Interviewer: A tryptophan on a loop stands out at this site on our target, a bacterial protein-tyrosine phosphatase.

The target sequence is: MKKIVFVCLGNICRSPMAEFVMKSLTDQLKIESRATSSWEHGNPIHRGTQAIFKKYAISYDRNKTSQQISAADFADFDYVIGMDESNVRDLKRMAPEDFQHKIYQFEEESVPDPWYTGDFDQTYDLVLAGCKKWLERLDG

The starting 68-residue minibinder is: QPDYERMNNQELRKYFVEAARGYVRAGAGFDAFYAALRRERPDLFAVLTRRKSEDDMRMVYEDFARQQ

How do they meet?

Designer: The complexes are computed models, so every binding outcome is a prediction rather than a measurement. That tryptophan, target W39, lies against binder R13, F16, L48, K52 and V60. The binder's first helix also covers target W115, while its fourth runs past target Y116 and several aspartates. Each mutant is built on the best design so far, the template, and compared with it.

Interviewer: Is Q10→Y + M59→Y + Q67→R in the binder harmful or helpful?

Designer: Very harmful, by prediction. Originally Q10 grazes the target, M59 rests on target T36, S37 and D90, and Q67 on target Y116. The mutant has no reliable placement, so contacts cannot explain the loss.

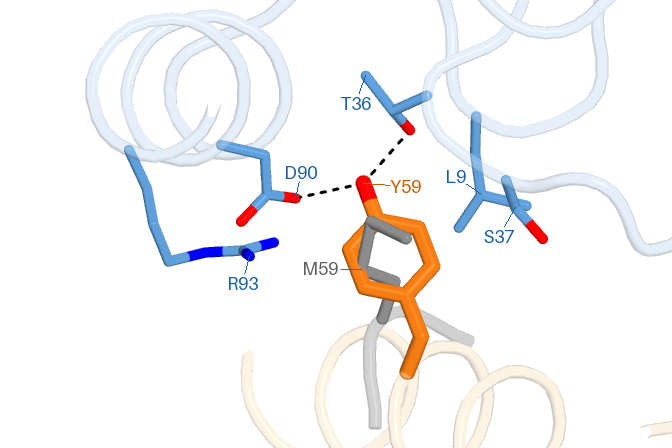
M59→Y near target T36, S37 and D90, with the old side chain gray, the new one orange and target residues blue. Dashes in these pictures mark polar contacts in a single prediction; the description keeps to bonds found in a majority of the models.

Interviewer: Might you tell me whether Q10→V + R13→L + F16→M makes a weaker binder?

Designer: Yes, far weaker in the prediction, with no dependable pose. Leucine cannot make R13's salt bridges to target E40 and D113, though the other first-helix substitutions may also contribute.

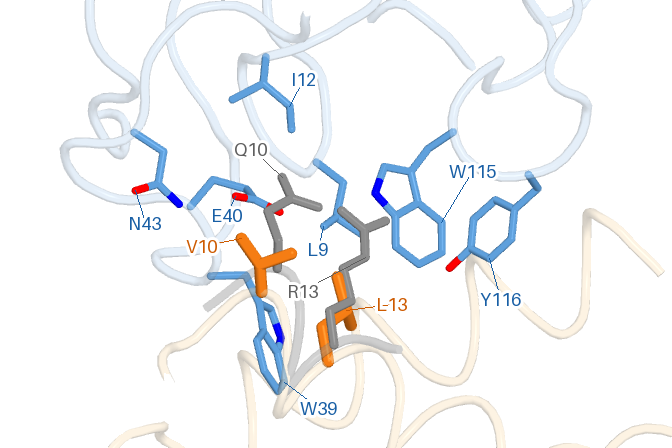
R13→L and Q10→V near target W39, E40 and W115.

Interviewer: Say we put in V60→L. Gain, loss, or no real change?

Designer: A predicted gain, and this becomes the template. Either side chain reaches target W39 from the fourth helix. Binder D56 gains a backbone hydrogen bond to that tryptophan while binder N9 loses its own, so the larger leucine may reseat the interface.

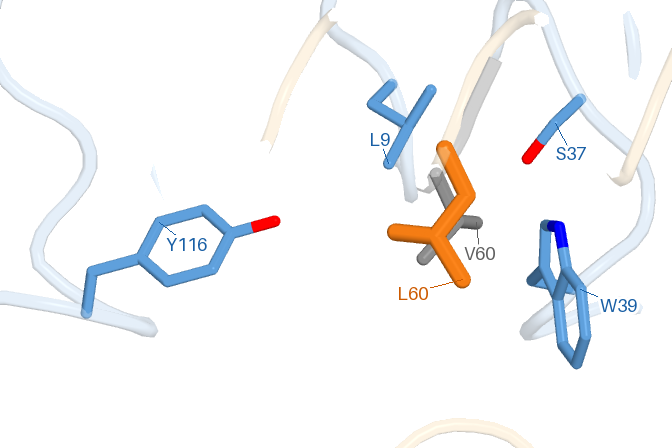
V60→L near target L9 and W39.

Interviewer: Does R13→K + D55→R + M59→Y hurt or help?

Designer: It hurts predicted binding badly. Lysine preserves R13's contacts, but reversing D55's charge removes its salt bridge to target R93, and Y59 trades target S37 for M94. The blame cannot be separated.

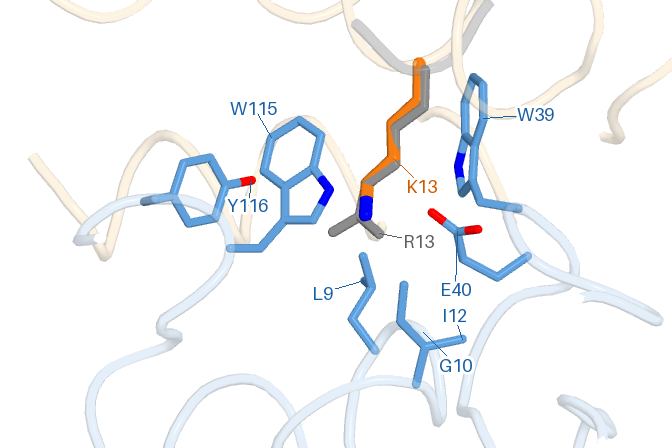
R13→K near target W39, E40 and W115.

Interviewer: I wonder whether M59→S alone weakens binding.

Designer: Yes, it is predicted to. Serine hydrogen-bonds to target D90 and R93 but gives up methionine's packing against target T36, S37 and D90. Those bonds seem a poor exchange for covering the patch.

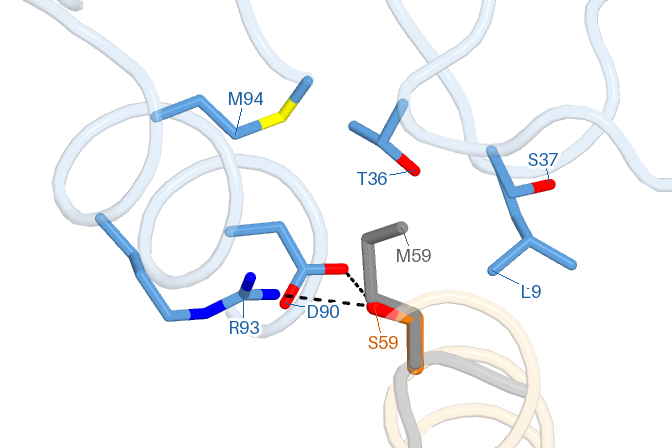
M59→S near target T36, D90 and R93.

Interviewer: Suppose we make Q10→Y + R13→L + K52→V. Gain, loss, or neither?

Designer: A computed loss. All three positions still touch the target, but the hydrogen bond and salt bridge to target E40 disappear, as does K52's bond to the target S38 backbone. Packing may not make up for them.

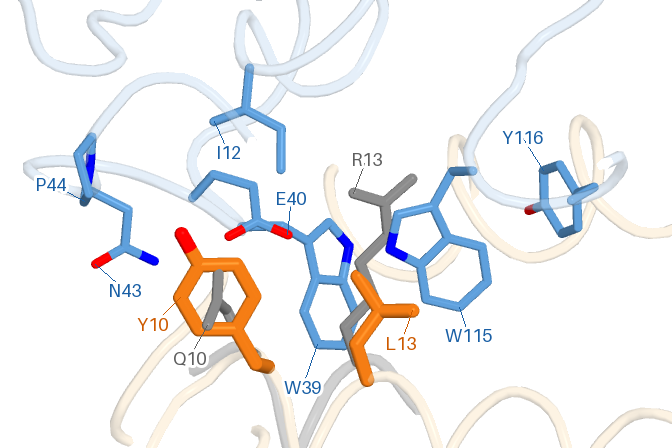
R13→L and Q10→Y near target W39, E40 and N43.

Interviewer: Is L12→N + D63→T + F64→N harmful or helpful?

Designer: Very harmful in the model, which finds no convincing pose. In the template, D63 hydrogen-bonds to target Y116 and F64 leans on it. L12 hardly reaches the target, so asparagine there might instead disturb the binder's fold.

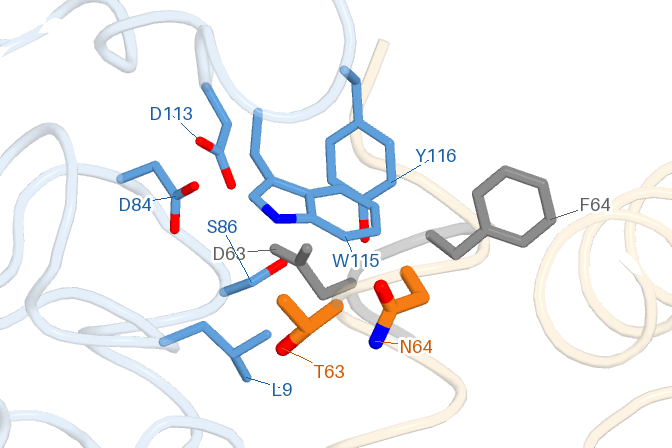
D63→T and F64→N, overlaid on the template's pose, near target L9 and Y116.

Interviewer: Would Q10→Y by itself make a weaker binder?

Designer: Yes, weaker by prediction. Glutamine hydrogen-bonds to target E40 and touches N43, whereas tyrosine lies against target W115. Here the aromatic contact apparently fails to repay the polar one.

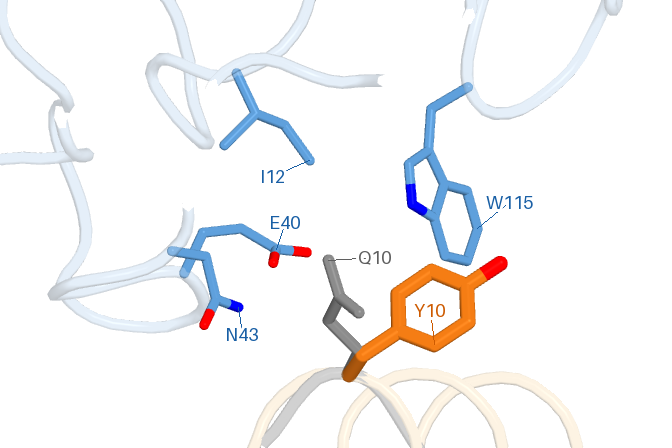
Q10→Y near target E40, N43 and W115.

Interviewer: Say we introduce K52→H. Gain, loss, or no real change?

Designer: A predicted gain, so H52 joins L60 in the template. This loop position stays against target W39 and loses its hydrogen bond to the target S38 backbone. A ring may suit the tryptophan, but the contacts don't establish why.

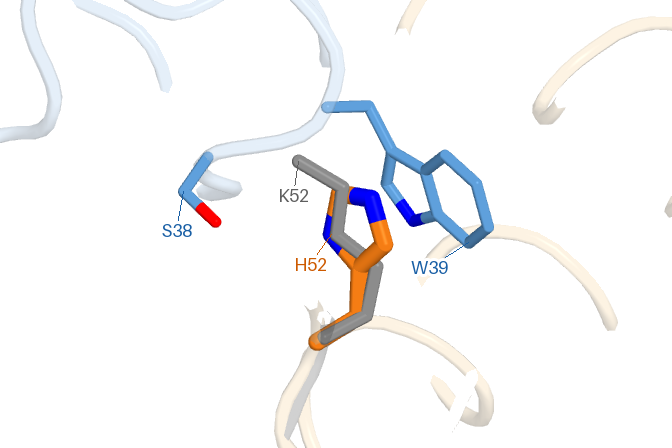
K52→H near target S38 and W39.

Interviewer: Is Q10→Y + R66→T + Q67→R helpful or harmful?

Designer: Harmful, the prediction says. Y10 reaches target H46 and W115, and R67 pairs with target D84 and D113. However, R66's bonds to target D84 and S86 go, along with D55's bridge to target R93, perhaps outweighing those additions.

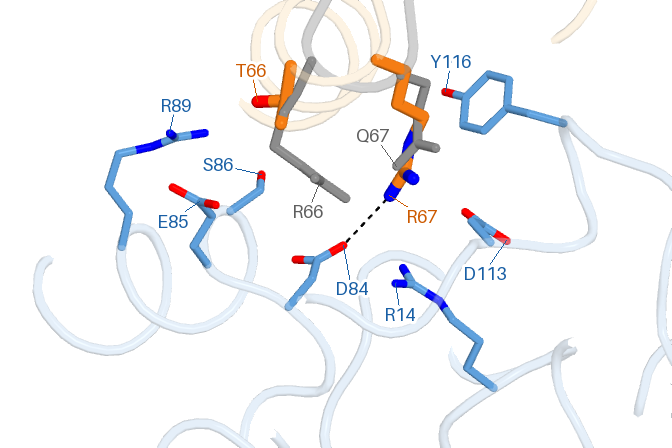
Q67→R and R66→T near target D84, S86 and D113.

Interviewer: Could you tell me if Q10→Y + A32→E + F64→Y weakens binding?

Designer: Yes, greatly, as modelled. Position 10 exchanges target E40 and N43 for W115, position 64 stays on target Y116, and position 32, in the second helix, has no stable target contact either way. That leaves the size of the drop unexplained.

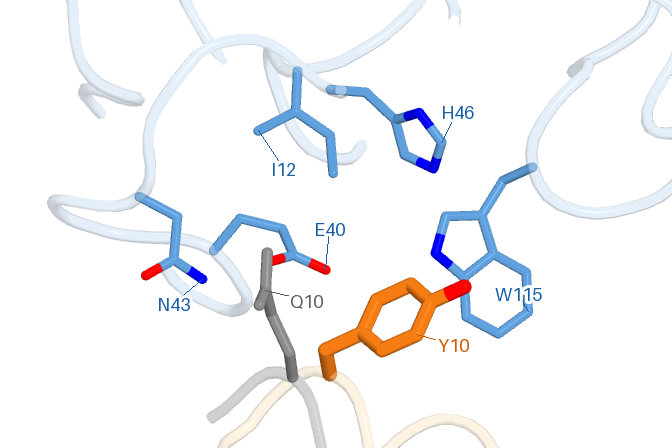
Q10→Y near target E40, H46 and W115.

Interviewer: Suppose we try F64→Y + R66→T + Q67→R. Gain, loss, or neither?

Designer: A predicted loss. R67 again bridges to target D84 and D113, and Y64 keeps target Y116, but T66 retains only contact with target E85. Shortening R66 is a plausible cost, though no mutant isolates it.

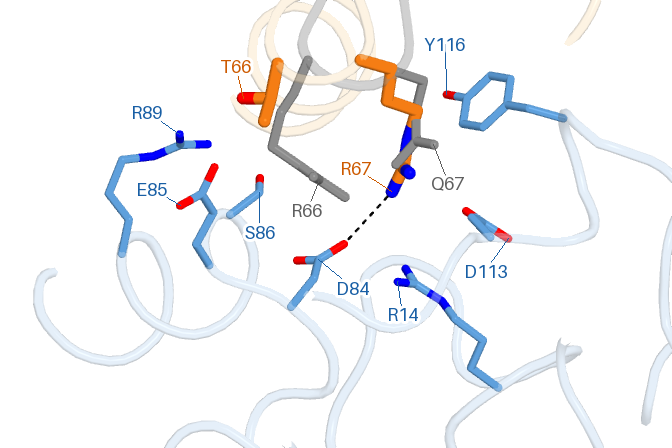
Q67→R and R66→T near target D84, E85 and Y116.

Interviewer: Is R13→L + L48→M + E62→W harmful or helpful?

Designer: Severely harmful, by prediction. L13 and M48 still meet target W39, but two salt bridges vanish, from R13 to target E40 and from E62 to target R89. The bulky W62 offers almost no contact in return.

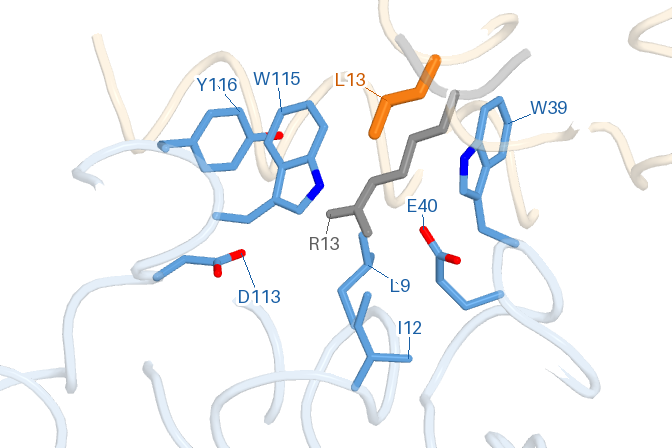
R13→L near target W39, E40 and D113.

Interviewer: I wonder if Q10→H + R13→H + F16→I gives a weaker binder.

Designer: Yes, much weaker in the model. I16 keeps target W39, but both histidines lose their predecessors' bonds to target E40, and H13 also leaves target W39. Histidine probably lacks arginine's reach and steady charge.

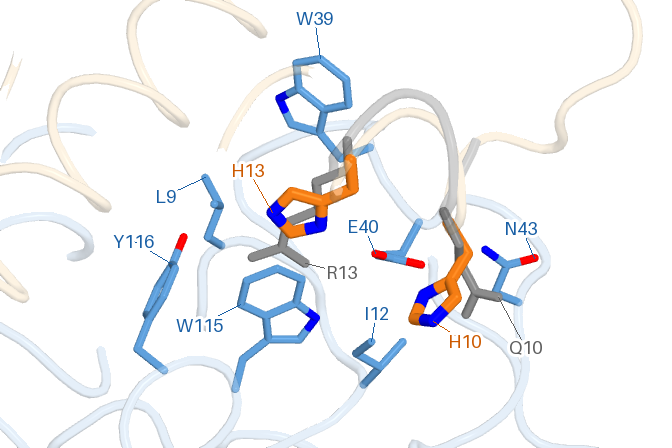
R13→H and Q10→H near target W39, E40 and W115.

Interviewer: Say we revert with L60→V. Gain, loss, or no real change?

Designer: A computed loss. Valine still touches target W39 and adds target L9, while backbone hydrogen bonding to the tryptophan shifts from binder D56 back to N9. Leucine seems to fit this template better.

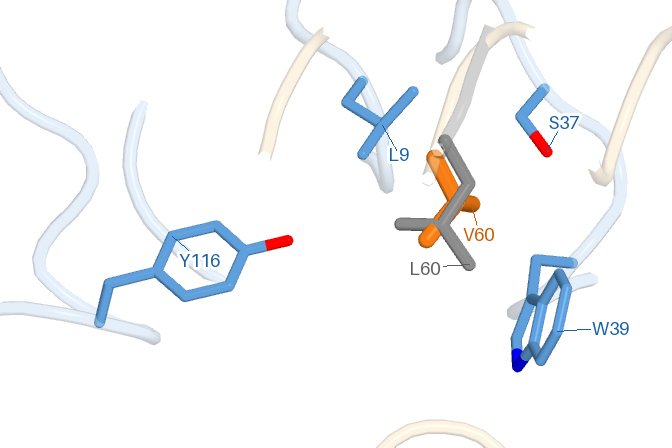
L60→V near target L9 and W39.

Interviewer: Does Q10→Y + L60→V + Q67→R hurt or help?

Designer: It helps predicted binding, and all three enter the template. Y10 now nestles against target I12, H46 and W115, with backbone hydrogen bonds to target E40 and W115. V60 stays on target W39, and binder N9 regains its bonds there. R67 keeps target Y116 and adds a bridge to D84, while binder R13 switches from target E40 to D113. Since Q10→Y and L60→V each lose alone, the substitutions may cooperate, perhaps by seating the tyrosine better.

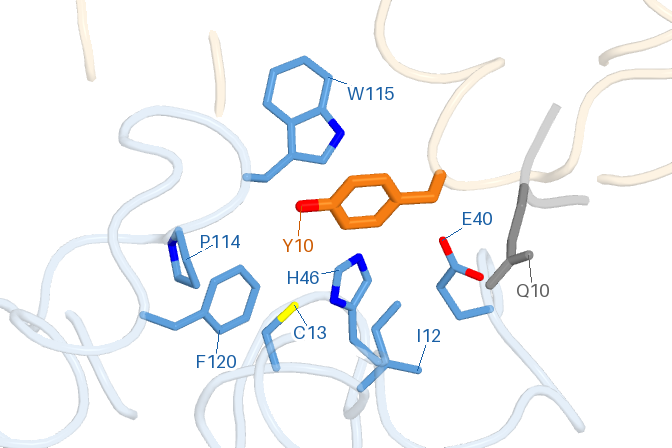
Q10→Y near target I12, H46 and W115.

Interviewer: Would V17→N + H52→W + M59→W weaken binding?

Designer: Yes, drastically by prediction, leaving no trustworthy pose. Asparagine puts a polar group where valine meets target W115, and the new tryptophans might crowd target W39 and T36, but that is conjecture.

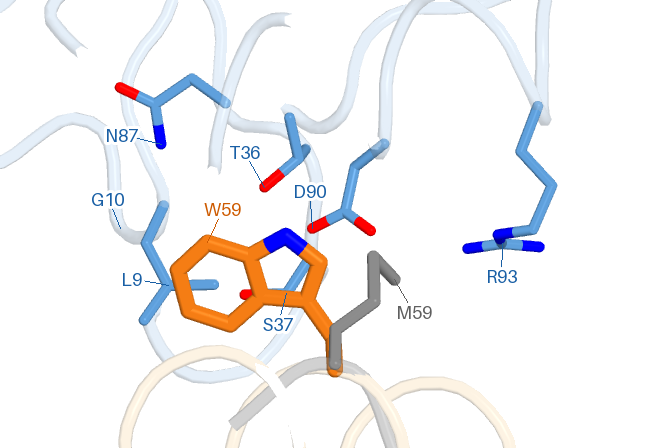
M59→W, overlaid on the template's pose, near target T36, S37 and D90.

Interviewer: Suppose we make D56→N + V60→L + F64→L. Gain, loss, or neither?

Designer: A large predicted loss. The three keep their respective target partners, S38, W39 and Y116. Yet binder N9 loses its bonds to target W39 and Y10 leaves target I12, suggesting that fourth-helix substitutions can unsettle the first helix.

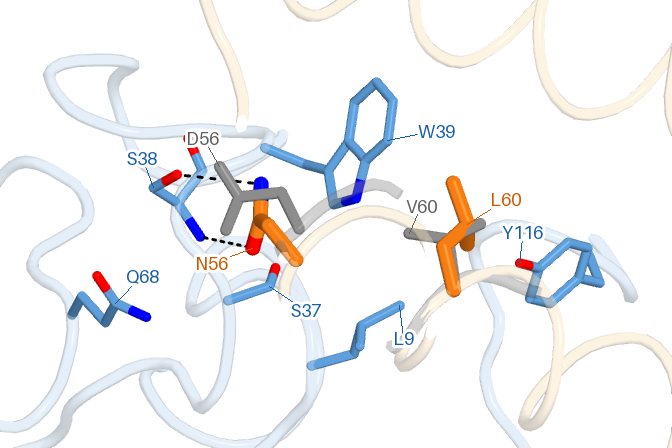
D56→N and V60→L near target S37, S38 and W39.

Interviewer: Is N9→I harmful or helpful?

Designer: Very harmful, the model indicates. Isoleucine touches target N43 instead of hydrogen-bonding to target W39, and neighboring Y10 loses its backbone bonds to target E40 and W115. Asparagine's amide probably anchors this end of the helix.

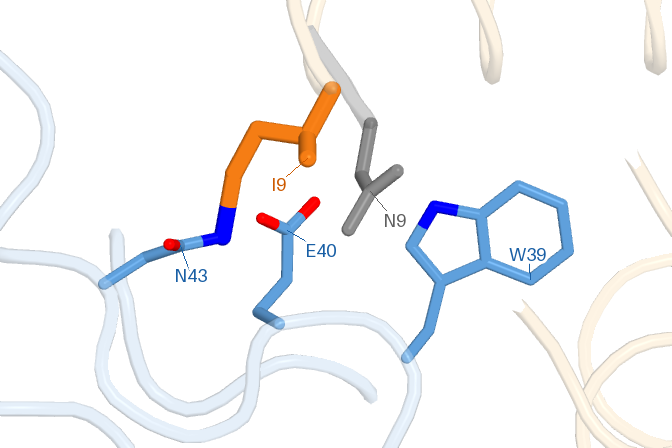
N9→I near target W39, E40 and N43.

Interviewer: Which design comes out best?

Designer: The one carrying Q10→Y + K52→H + Q67→R, with position 60 back at valine. It is predicted to bind far better than the start, with a confidently modelled interface.

Its sequence is: QPDYERMNNYELRKYFVEAARGYVRAGAGFDAFYAALRRERPDLFAVLTRRHSEDDMRMVYEDFARRQ

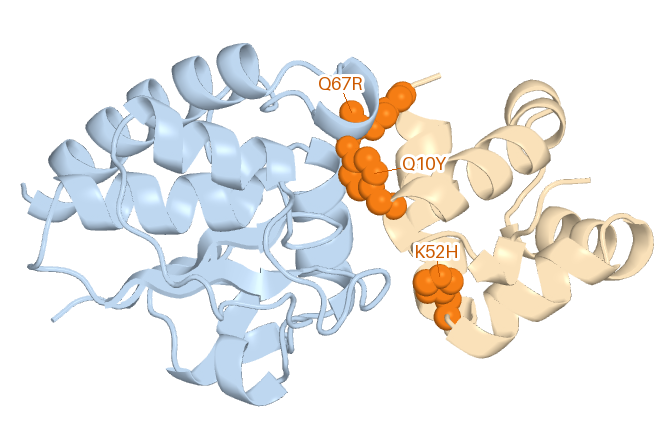
The final complex, with the target pale blue, the binder pale orange and side chains that differ from the start as orange spheres.

Interviewer: What does this target want from a binder?

Designer: The predictions favor enclosing target W39 with binder R13, F16, L48, H52 and V60, while N9 and D56 hydrogen-bond to its loop. They favor hydrophobic V17 and F64 against target W115 and Y116, and flexible M59 across target T36 and S37. The preferred design also pairs charges: binder R13, D55 and R67 with target D113, R93 and D84, respectively. Tyrosine at 10 is favored only alongside H52, V60 and R67, whereas with Q10, leucine is better at 60.

The predictions argue most directly against isoleucine at 9 and serine at 59. Replacing R13, shortening R66 or putting a large aromatic at 59 also looks unfavorable, though that evidence comes only from combined substitutions.